# Substitutions in a minibinder against a MerR family regulator

Target, a MerR family transcriptional regulator: MKATMTQQSPPRSTRGVYGISVTSELTGIGPQTLRLYERRGLINPSRTGGGTRRYSEEDLYRLSRVSELVEVGVNLTGIRQILELEAANNELRAENGRLRQQLAELETREG

Starting minibinder, 92 residues: PSERERAEREMKRAQLELYRASARPLSEKEKEEFEELFRKIFKRIEPDAEIISVQVIETKGGPGLIIRWKDKKGRSRGKFIPEALVNLLDVL

In silico complex, binder last:
């Protein structure tokens, strides 16, 4: 499907593009392991209207992160916690950045 | 070092350059330049590959590459190469 639709479309990097077989080839992670990671909450691929899994570019990055942590010996429960903490940290950093921009804009108007 | 080994080192250096350049969003021209660079390097790593595409992608986690090719037996292959901190340590 072409991305000629309205502004309501999600960012390209979050849109599901890759099927499970292609994702398996791109990441080196077997299809059954990809399903395990989904069941364990490590990724959340989108679904087509027919129910087929589609993985996004963001999912590929997340899968690579999972693979790195598996390689250093972290179990899946630990990986899920680490990824949750990283996401929370990223959200806090983004909020801090937004607040700092708001302060800078106020200082510019008053200064 | 072998030609393959030199090309592999060049790949890692190019990944570092991509990481540095992506501190801000890449223009389409910049992406095309990186894609051409990676195509040339990959061909030296896999001389028998018939490269289908090289795509530079940008995500919240960082830049990366998706390379797709046919091997010498005509089988479709693909690899996602992320730009992670581990890769930076391998270059240093």
């Amino acid at each position: 499907m072409k991305a000629t639709m309205t502004q309501q479309s999600p960012p390209r990097s979050t849109r599901g593009v890759y099927g499970i077989s292609v994702t398996s080839e791109l990441t080196g992670i077997g299809p059954q392991t990809l399903r395990l990671y989904e069941r364990r909450g490590l990724i959340n691929p989108s679904r087509t209207g027919g129910g087929t899994r589609r993985y996004s570019e963001e999912d590929l990055y997340r899968l690579s992160r999972v693979s790195e942590l598996v390689e250093v010996g972290v179990n899946l429960t630990g990986i899920r916690q680490i990824l949750e903490l990283e996401a929370a940290n990223n959200e806090l950093r983004a909020e801090n950045g937004r607040l700092r921009q708001q302060l800078a804009e106020l200082e510019t108007r008053e200064g | 070092p072998s030609e393959r080994e030199r090309a592999e080192r060049e790949m890692k250096r190019a990944q570092l350059e991509l990481y540095r350049a992506s501190a801000r969003p890449l223009s389409e021209k910049e992406k095309e330049e990186f894609e051409e660079l990676f195509r040339k390097i990959f061909k030296r790593i896999e001389p028998d590959a018939e490269i289908i595409s090289v795509q530079v992608i940008e995500t919240k986690g960082g830049p990366g590459l998706i390379i797709r090719w046919k091997d010498k037996k005509g089988r479709s292959r693909g690899k996602f190469i992320p730009e992670a901190l581990v890769n930076l340590l391998d270059v240093l």

The starting binder covered a mostly helical site. Its strand 3 made hydrogen bonds from the backbones of G78 and F80 to target E25 and L26, while binder I66, F80 and P82 rested on a patch formed by target Y18, L26, L60, Y61 and S64. Binder I57, T59 and K60 met an acidic edge at target E57 and E58.

All structures and binding effects described here were computed, and none was measured. Each mutant was built on and compared with the best design so far, called the reference.

## 1. G62S and E83D

Binder G62 and E83, both in loops, only grazed target Y61. With G62S and E83D on the binder, predicted binding went up against the start, and this mutant became the reference.

S62 still grazed that tyrosine, and D83 had no lasting contact. Binder I57 gained packing on target Y61, while T59 and K60 lost contacts with target E58. These changes did not clearly explain the gain, and neither substitution could be credited alone.

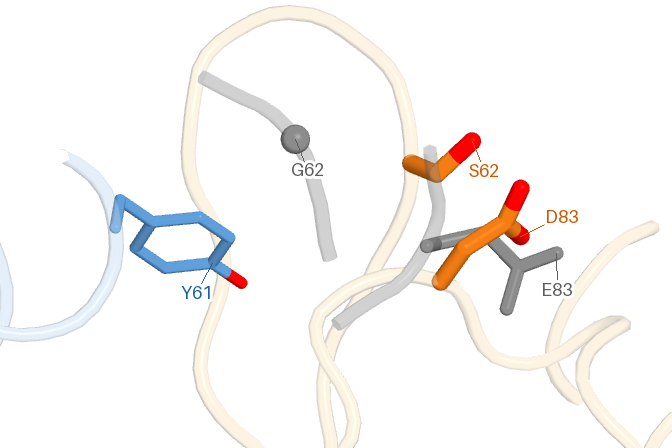
G62S and E83D near target Y61, with old side chains in gray, new ones in orange and target residues in blue. Only one of the repeated predictions is pictured each time, with dashes for its possible hydrogen bonds; the discussion ignores those that don't recur across predictions.

## 2. T59S and F80V

Binder T59, in a loop, lay against target Y61. F80, on strand 3, touched target L26, L60 and Y61 and shared a backbone hydrogen bond with L26. Under T59S and F80V, predicted binding was far worse.

The mutant could not be placed reliably on the target. Both substitutions removed nonpolar surface, but the pair could not show which mattered.

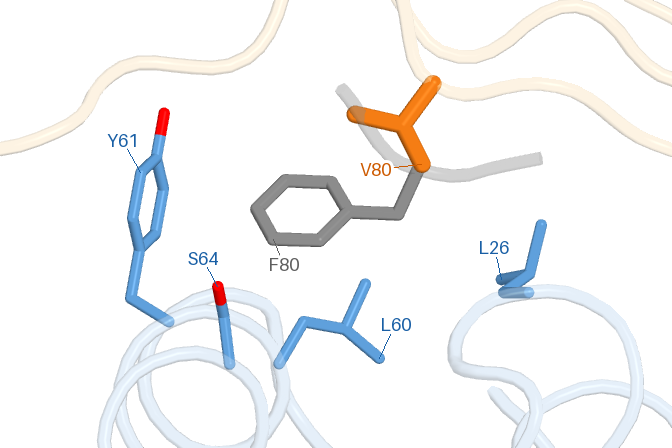
F80V, with the mutant laid onto the earlier pose beside target L26, L60, Y61 and S64.

## 3. F80V

Here F80V came alone, replacing the binder's ring among target L26, L60 and Y61. Swapped into the reference, it severely impaired modelled binding.

Again no dependable pose emerged, so this substitution was sufficient for a large loss. This reference probably relied on the ring to hold it against the hydrophobic patch.

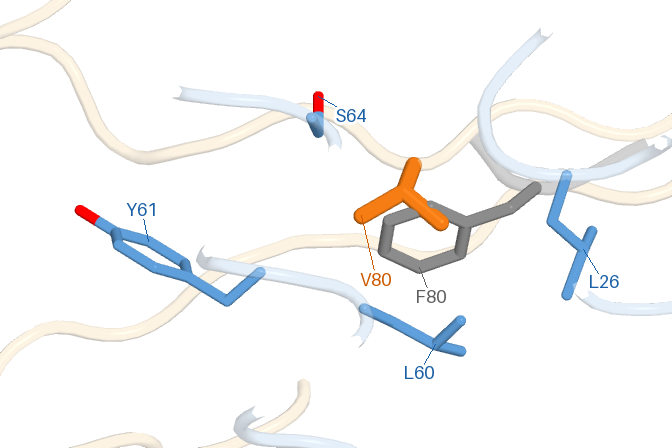
F80V beside target L26, L60, Y61 and S64.

## 4. D83V

Binder loop residue D83 had no consistent partner on the target. Carrying D83V, the binder was greatly improved in predicted binding, and it became the reference.

The pose shifted, and the V83 backbone formed a hydrogen bond to target Y61. On helix 1, binder Y19 gained packing and a hydrogen bond with target R93, and T59 regained target E58. Binder I57 and G64 lost contacts with target Y61. Because valine's new bond used its backbone, the benefit may have come from removing a charge and letting the whole binder settle differently.

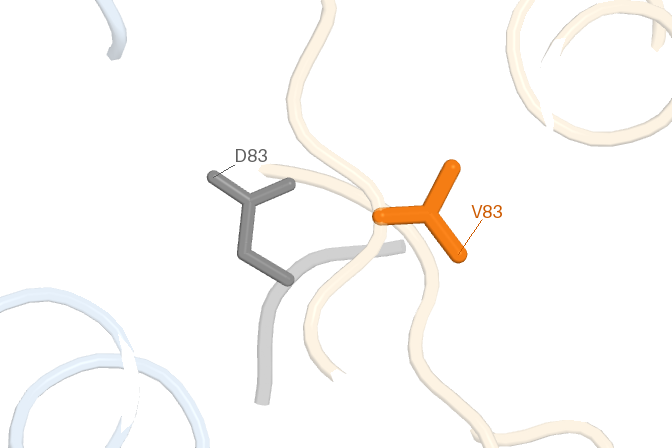
D83V, with the old binder laid onto the new pose and no target residue near enough to draw.

## 5. N87E

Binder N87, in a loop, was hydrogen-bonded to target E68. With N87E, predicted binding stayed about level with the reference, and the substitution was not kept.

E87 lay against target R65 and formed a salt bridge with it, but also sat near the negative charge of target E68. Attraction and repulsion plausibly cancelled.

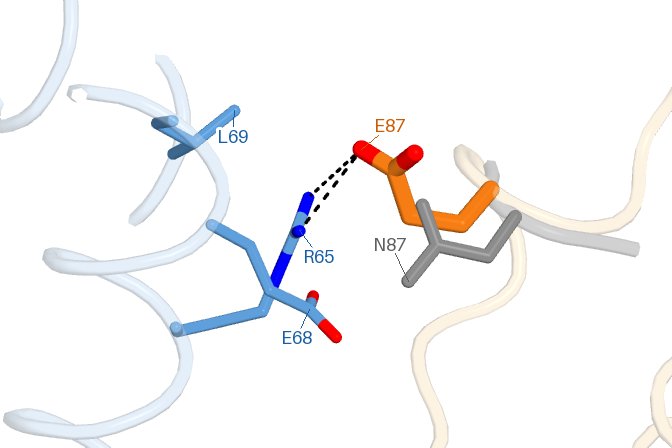
N87E near target R65, E68 and L69.

## 6. K79R

Binder K79, on strand 3, made only glancing contact with target L26. Under K79R, computed binding was essentially unaffected, and lysine stayed.

Arginine brushed target E25 and L26 without forming a salt bridge. It preserved a long, positively charged side chain, which probably made the two residues interchangeable.

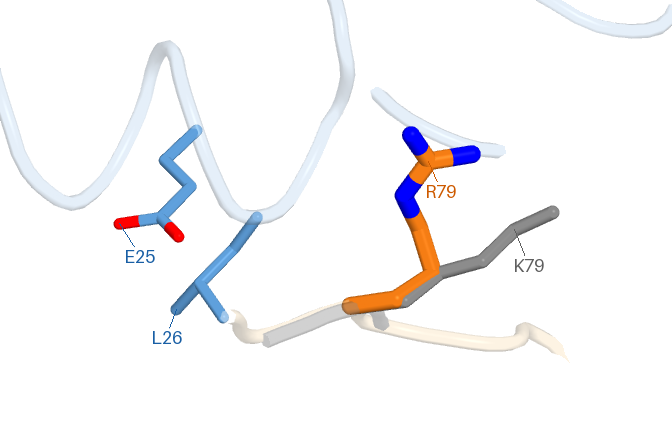
K79R beside target E25 and L26.

## 7. F80W

F80W enlarged the binder ring that sat among target L26, L60 and Y61. Introduced into the reference, it sharply weakened predicted binding.

Tryptophan kept those contacts and the backbone bond to target L26, and it also reached target E57. However, binder I66 lost its packing on L26. The bulkier ring may have disturbed the fit of its neighbours, a cost that an extra contact need not repay.

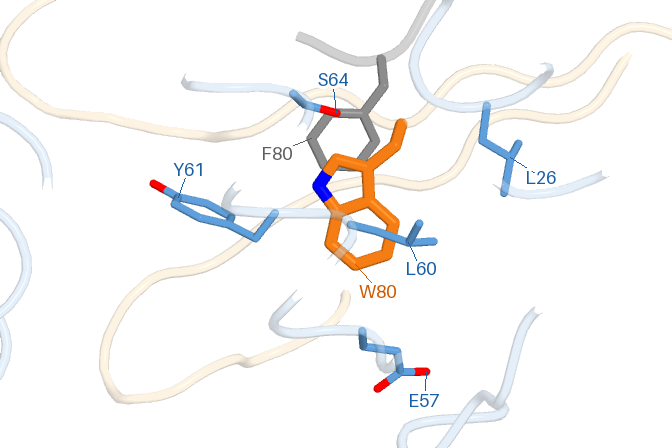
F80W among target L26, E57, L60, Y61 and S64.

## 8. R68E

Binder R68, on strand 2, skimmed target Y18, V22 and L26. Carrying R68E, the binder was about unchanged in predicted binding, and the reference stood.

Glutamate made no persistent contact. Tolerance of a full charge reversal suggested that the arginine's light contacts had contributed little.

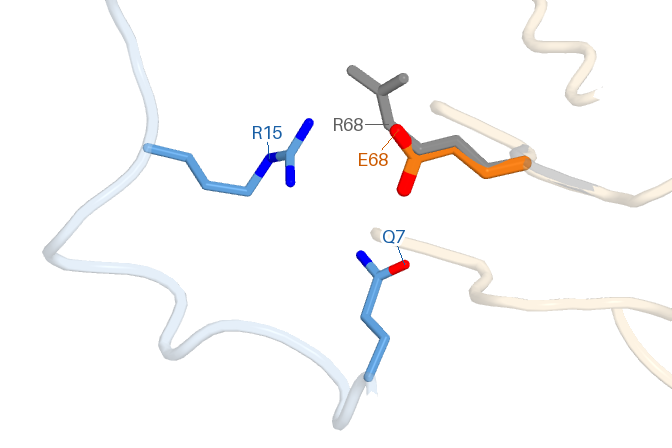
R68E, with the old binder laid onto the new pose and target Q7 and R15 drawn.

## 9. F80R

F80R put a charged side chain where the binder's phenylalanine met target L26, L60 and Y61. Predicted binding fell far below that of the reference.

No reliable bound arrangement was found. A likely reason was the cost of stripping water from arginine's charged group to place it against leucines.

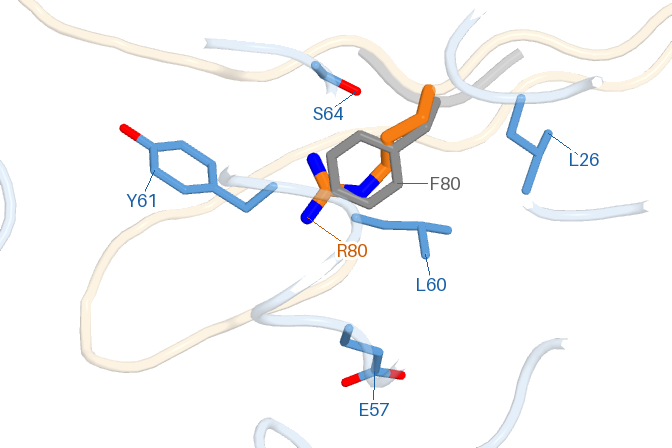
F80R with target L26, E57, L60, Y61 and S64.

## 10. K79E

K79E reversed the charge of the binder's strand 3 lysine, which only brushed target L26. Under this substitution, modelled binding was much worse.

E79 still brushed L26, but losses appeared elsewhere: binder I66 left target L26, P82 left target E68, and K60 lost a backbone hydrogen bond that this reference made to target E58. Since arginine had been tolerated, charge was the likely cause, perhaps through repulsion from nearby target E25.

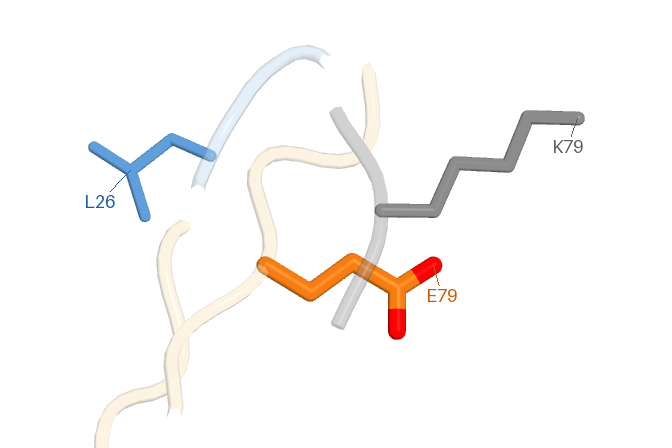
K79E beside target L26.

## 11. E58G

Binder E58, on strand 1, lightly touched target S13 and E57. Swapped into the reference, E58G greatly impaired predicted binding.

The pose moved, leaving G58 in faint contact with target E57 and Y61. The backbones of binder S62, P63 and G64 gained hydrogen bonds to target Y61, but Y19 lost target R93 and T59 lost target E58. Glycine supports strands poorly, so it may have loosened the structure that positioned the following loop.

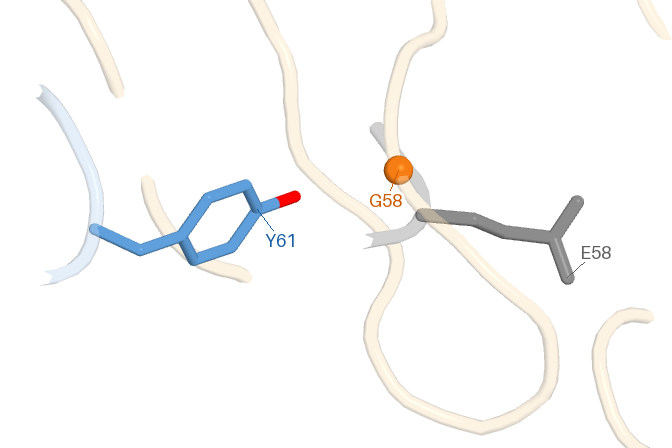
E58G near target Y61.

## 12. A23G

Binder A23, on helix 1, lay just within reach of target R93 and A94. Carrying A23G, the binder was practically unchanged in computed binding, and alanine was retained.

Glycine kept only a slight contact with R93. The lost methyl group apparently did little for the interface.

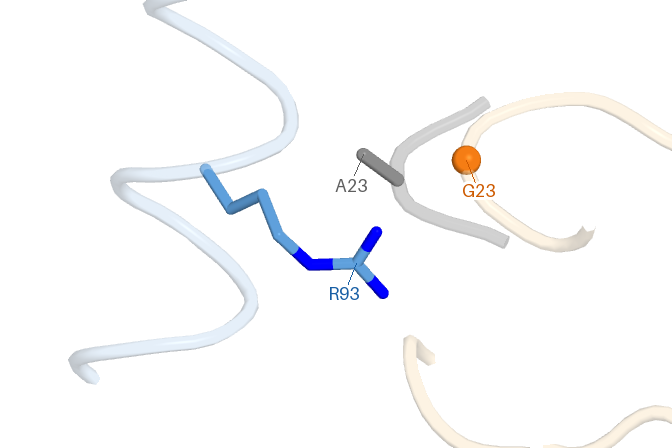
A23G near target R93.

## 13. G61Y

Binder loop residue G61 made marginal contact with target N90 and R93. With G61Y on the binder, predicted binding rose, and this mutant became the reference.

The new tyrosine nestled against target E58, Y61, R62, L83, E86 and A87 and hydrogen-bonded to R62. Binder S22 gained a hydrogen bond to target R93, F80 reached target S64, and the K60 backbone switched its bond from target E58 to N90. Binder S62 lost a bond to target N90, and P82 lost contact with target E68. Tyrosine probably helped by filling space between target helices, where its mix of a broad ring and a polar tip suited the surroundings.

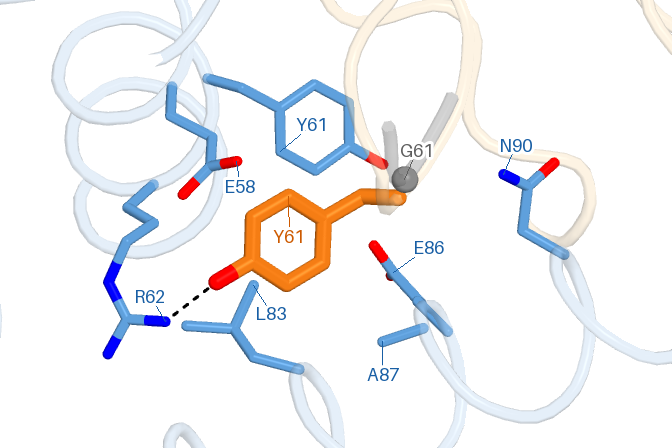
G61Y among target E58, Y61, R62, L83, E86, A87 and N90.

## 14. K60D

Binder K60, in the same loop, leaned on target E58 and bonded to target N90 through its backbone. Under K60D, predicted binding was little affected, and lysine stayed.

D60 kept both interactions and added a backbone hydrogen bond to target E58, although it brought a like charge close to that residue. Binder Y61 lost its contact with the same glutamate. The gains and costs may have balanced at a position that bonded through its main chain.

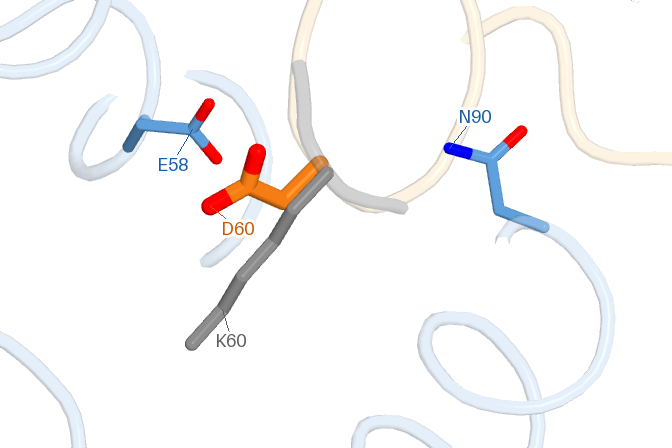
K60D beside target E58 and N90.

## 15. E58Q and T59S

Binder E58 grazed target S13 and E57, while T59 rested on target E58. Introduced together, E58Q and T59S reduced predicted binding.

Both new residues kept those contacts, but the loop's other interactions changed. Binder Y61 lost packing on target E58 and Y61 and gained contacts with target R93 and A94, while the hydrogen bond to target N90 passed from K60 to S62. A less well seated tyrosine could explain the decline, though neither substitution was isolated.

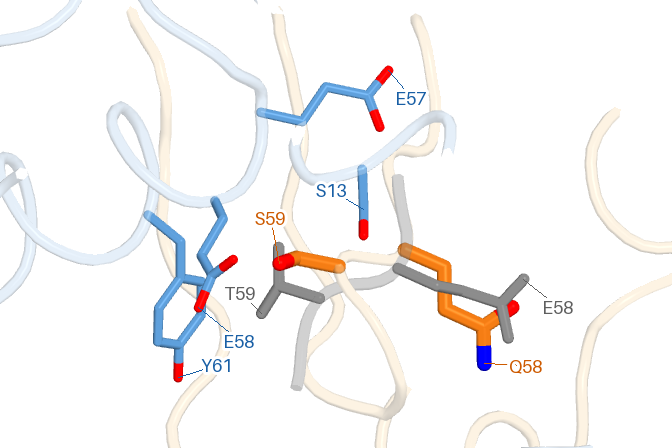
E58Q and T59S near target S13, E57, E58 and Y61.

## 16. F80V

Binder F80 now touched target L26, L60, Y61 and S64 and retained its backbone bond to L26. Carrying F80V, the binder was roughly unchanged in predicted binding, and phenylalanine was kept.

Valine preserved that bond, packed against target L26, L60 and S64, and added a backbone bond to S64. Binder E58, T59 and R68 gained contacts with target S13, Y61 and L26, respectively, while binder Y61 lost target E86 and G78 lost its bond to target E25.

The same substitution had been very costly in mutant 3. With V83 and Y61 since added, the binder probably had enough support elsewhere to stay in place with a smaller hydrophobic residue. A substitution's effect can depend heavily on its background.

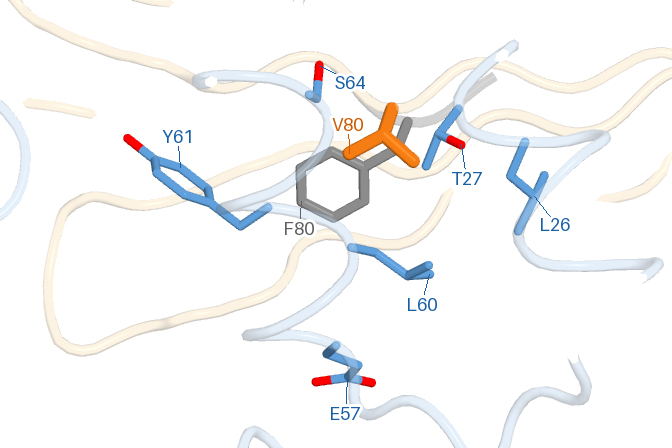
F80V among target L26, T27, E57, L60, Y61 and S64.

## 17. Q55M and R68V

Binder Q55, on strand 1, had no stable contact, and R68 skimmed target Y18, V22 and L26. With Q55M and R68V, modelled binding was about flat, and neither was carried forward.

M55 just reached target Y18, while V68 found no regular partner. The added hydrophobic groups probably lay too far out to become buried.

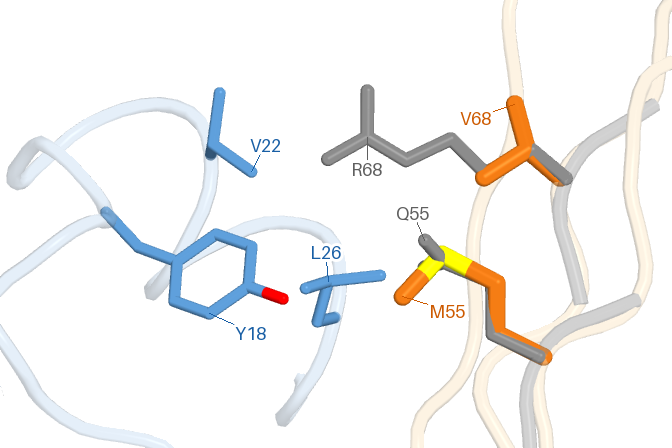
Q55M and R68V near target Y18, V22 and L26.

## 18. A23L

A23L enlarged the binder's helix 1 alanine, which grazed target R93 and A94. Under this substitution, predicted binding was much the same, and the reference stood.

Leucine packed against target R93, but binder Y19 lost its hydrogen bond to that arginine. One interaction seemed to have been traded for another.

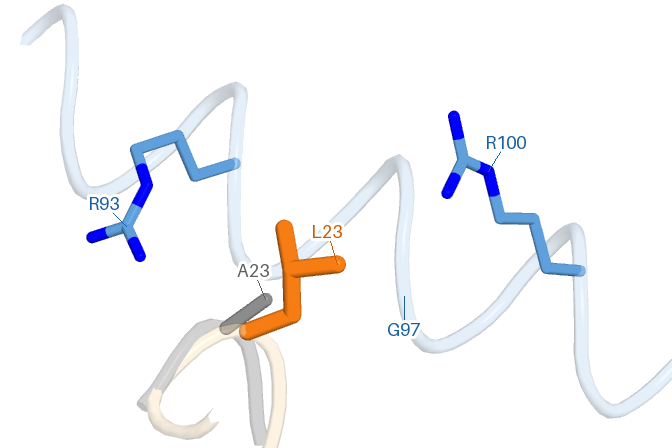
A23L near target R93, G97 and R100.

## 19. A23G and T59S

Binder A23 lay at the fringe of target R93 and A94, and T59 rested on target E58. Swapped into the reference, A23G and T59S impaired predicted binding.

G23 kept its faint contacts, but S59 only brushed target S13, E58 and N90, and binder Y61 lost target E86. Suspicion fell on T59S, since every mutant containing it had declined and A23G alone had been neutral in an earlier reference. Threonine's methyl group may have steadied the loop, but T59S was never tested alone.

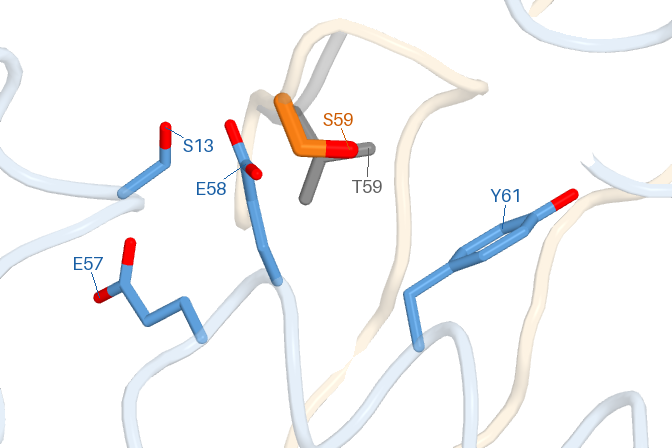
T59S near target S13, E57, E58 and Y61.

## The resulting design

Mutant 13 was the best overall. It differed from the start by G61Y, G62S and E83V, the last reached by way of aspartate. Its predicted binding was far better than the start's, and its interface was modelled with confidence.

Final sequence: PSERERAEREMKRAQLELYRASARPLSEKEKEEFEELFRKIFKRIEPDAEIISVQVIETKYSPGLIIRWKDKKGRSRGKFIPVALVNLLDVL

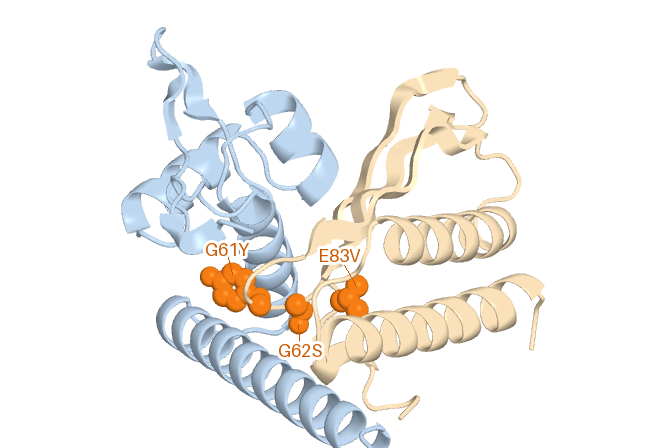
The final complex, with the target in pale blue, the binder in pale orange and side chains that differ from the start as orange spheres.

## What this target wants from a binder

The predictions favored hydrophobic cover of target L26, L60 and Y61 by binder I66, F80 and P82, with strand 3 backbone bonds to target E25 and L26. Phenylalanine was the most dependable residue at binder position 80. Tryptophan and arginine were strongly disfavored, and valine was tolerated only once the interface had grown.

They also favored tyrosine at binder position 61, reaching between target helices, and valine over aspartate at 83. Polar contacts completed the interface, from binder Y19 to target N89 and R93, from S22 to target R93, and from N87 to target E68.

On the binder, the predictions argued against glycine at 58 and a negative charge at 79, although both positions scarcely touched the target. Lysine or arginine suited 79, and threonine appeared safer than serine at 59, on evidence from paired substitutions only. Changes at binder positions 23, 55, 60, 68 and 87 brought no predicted gain, even when they added packing or a salt bridge.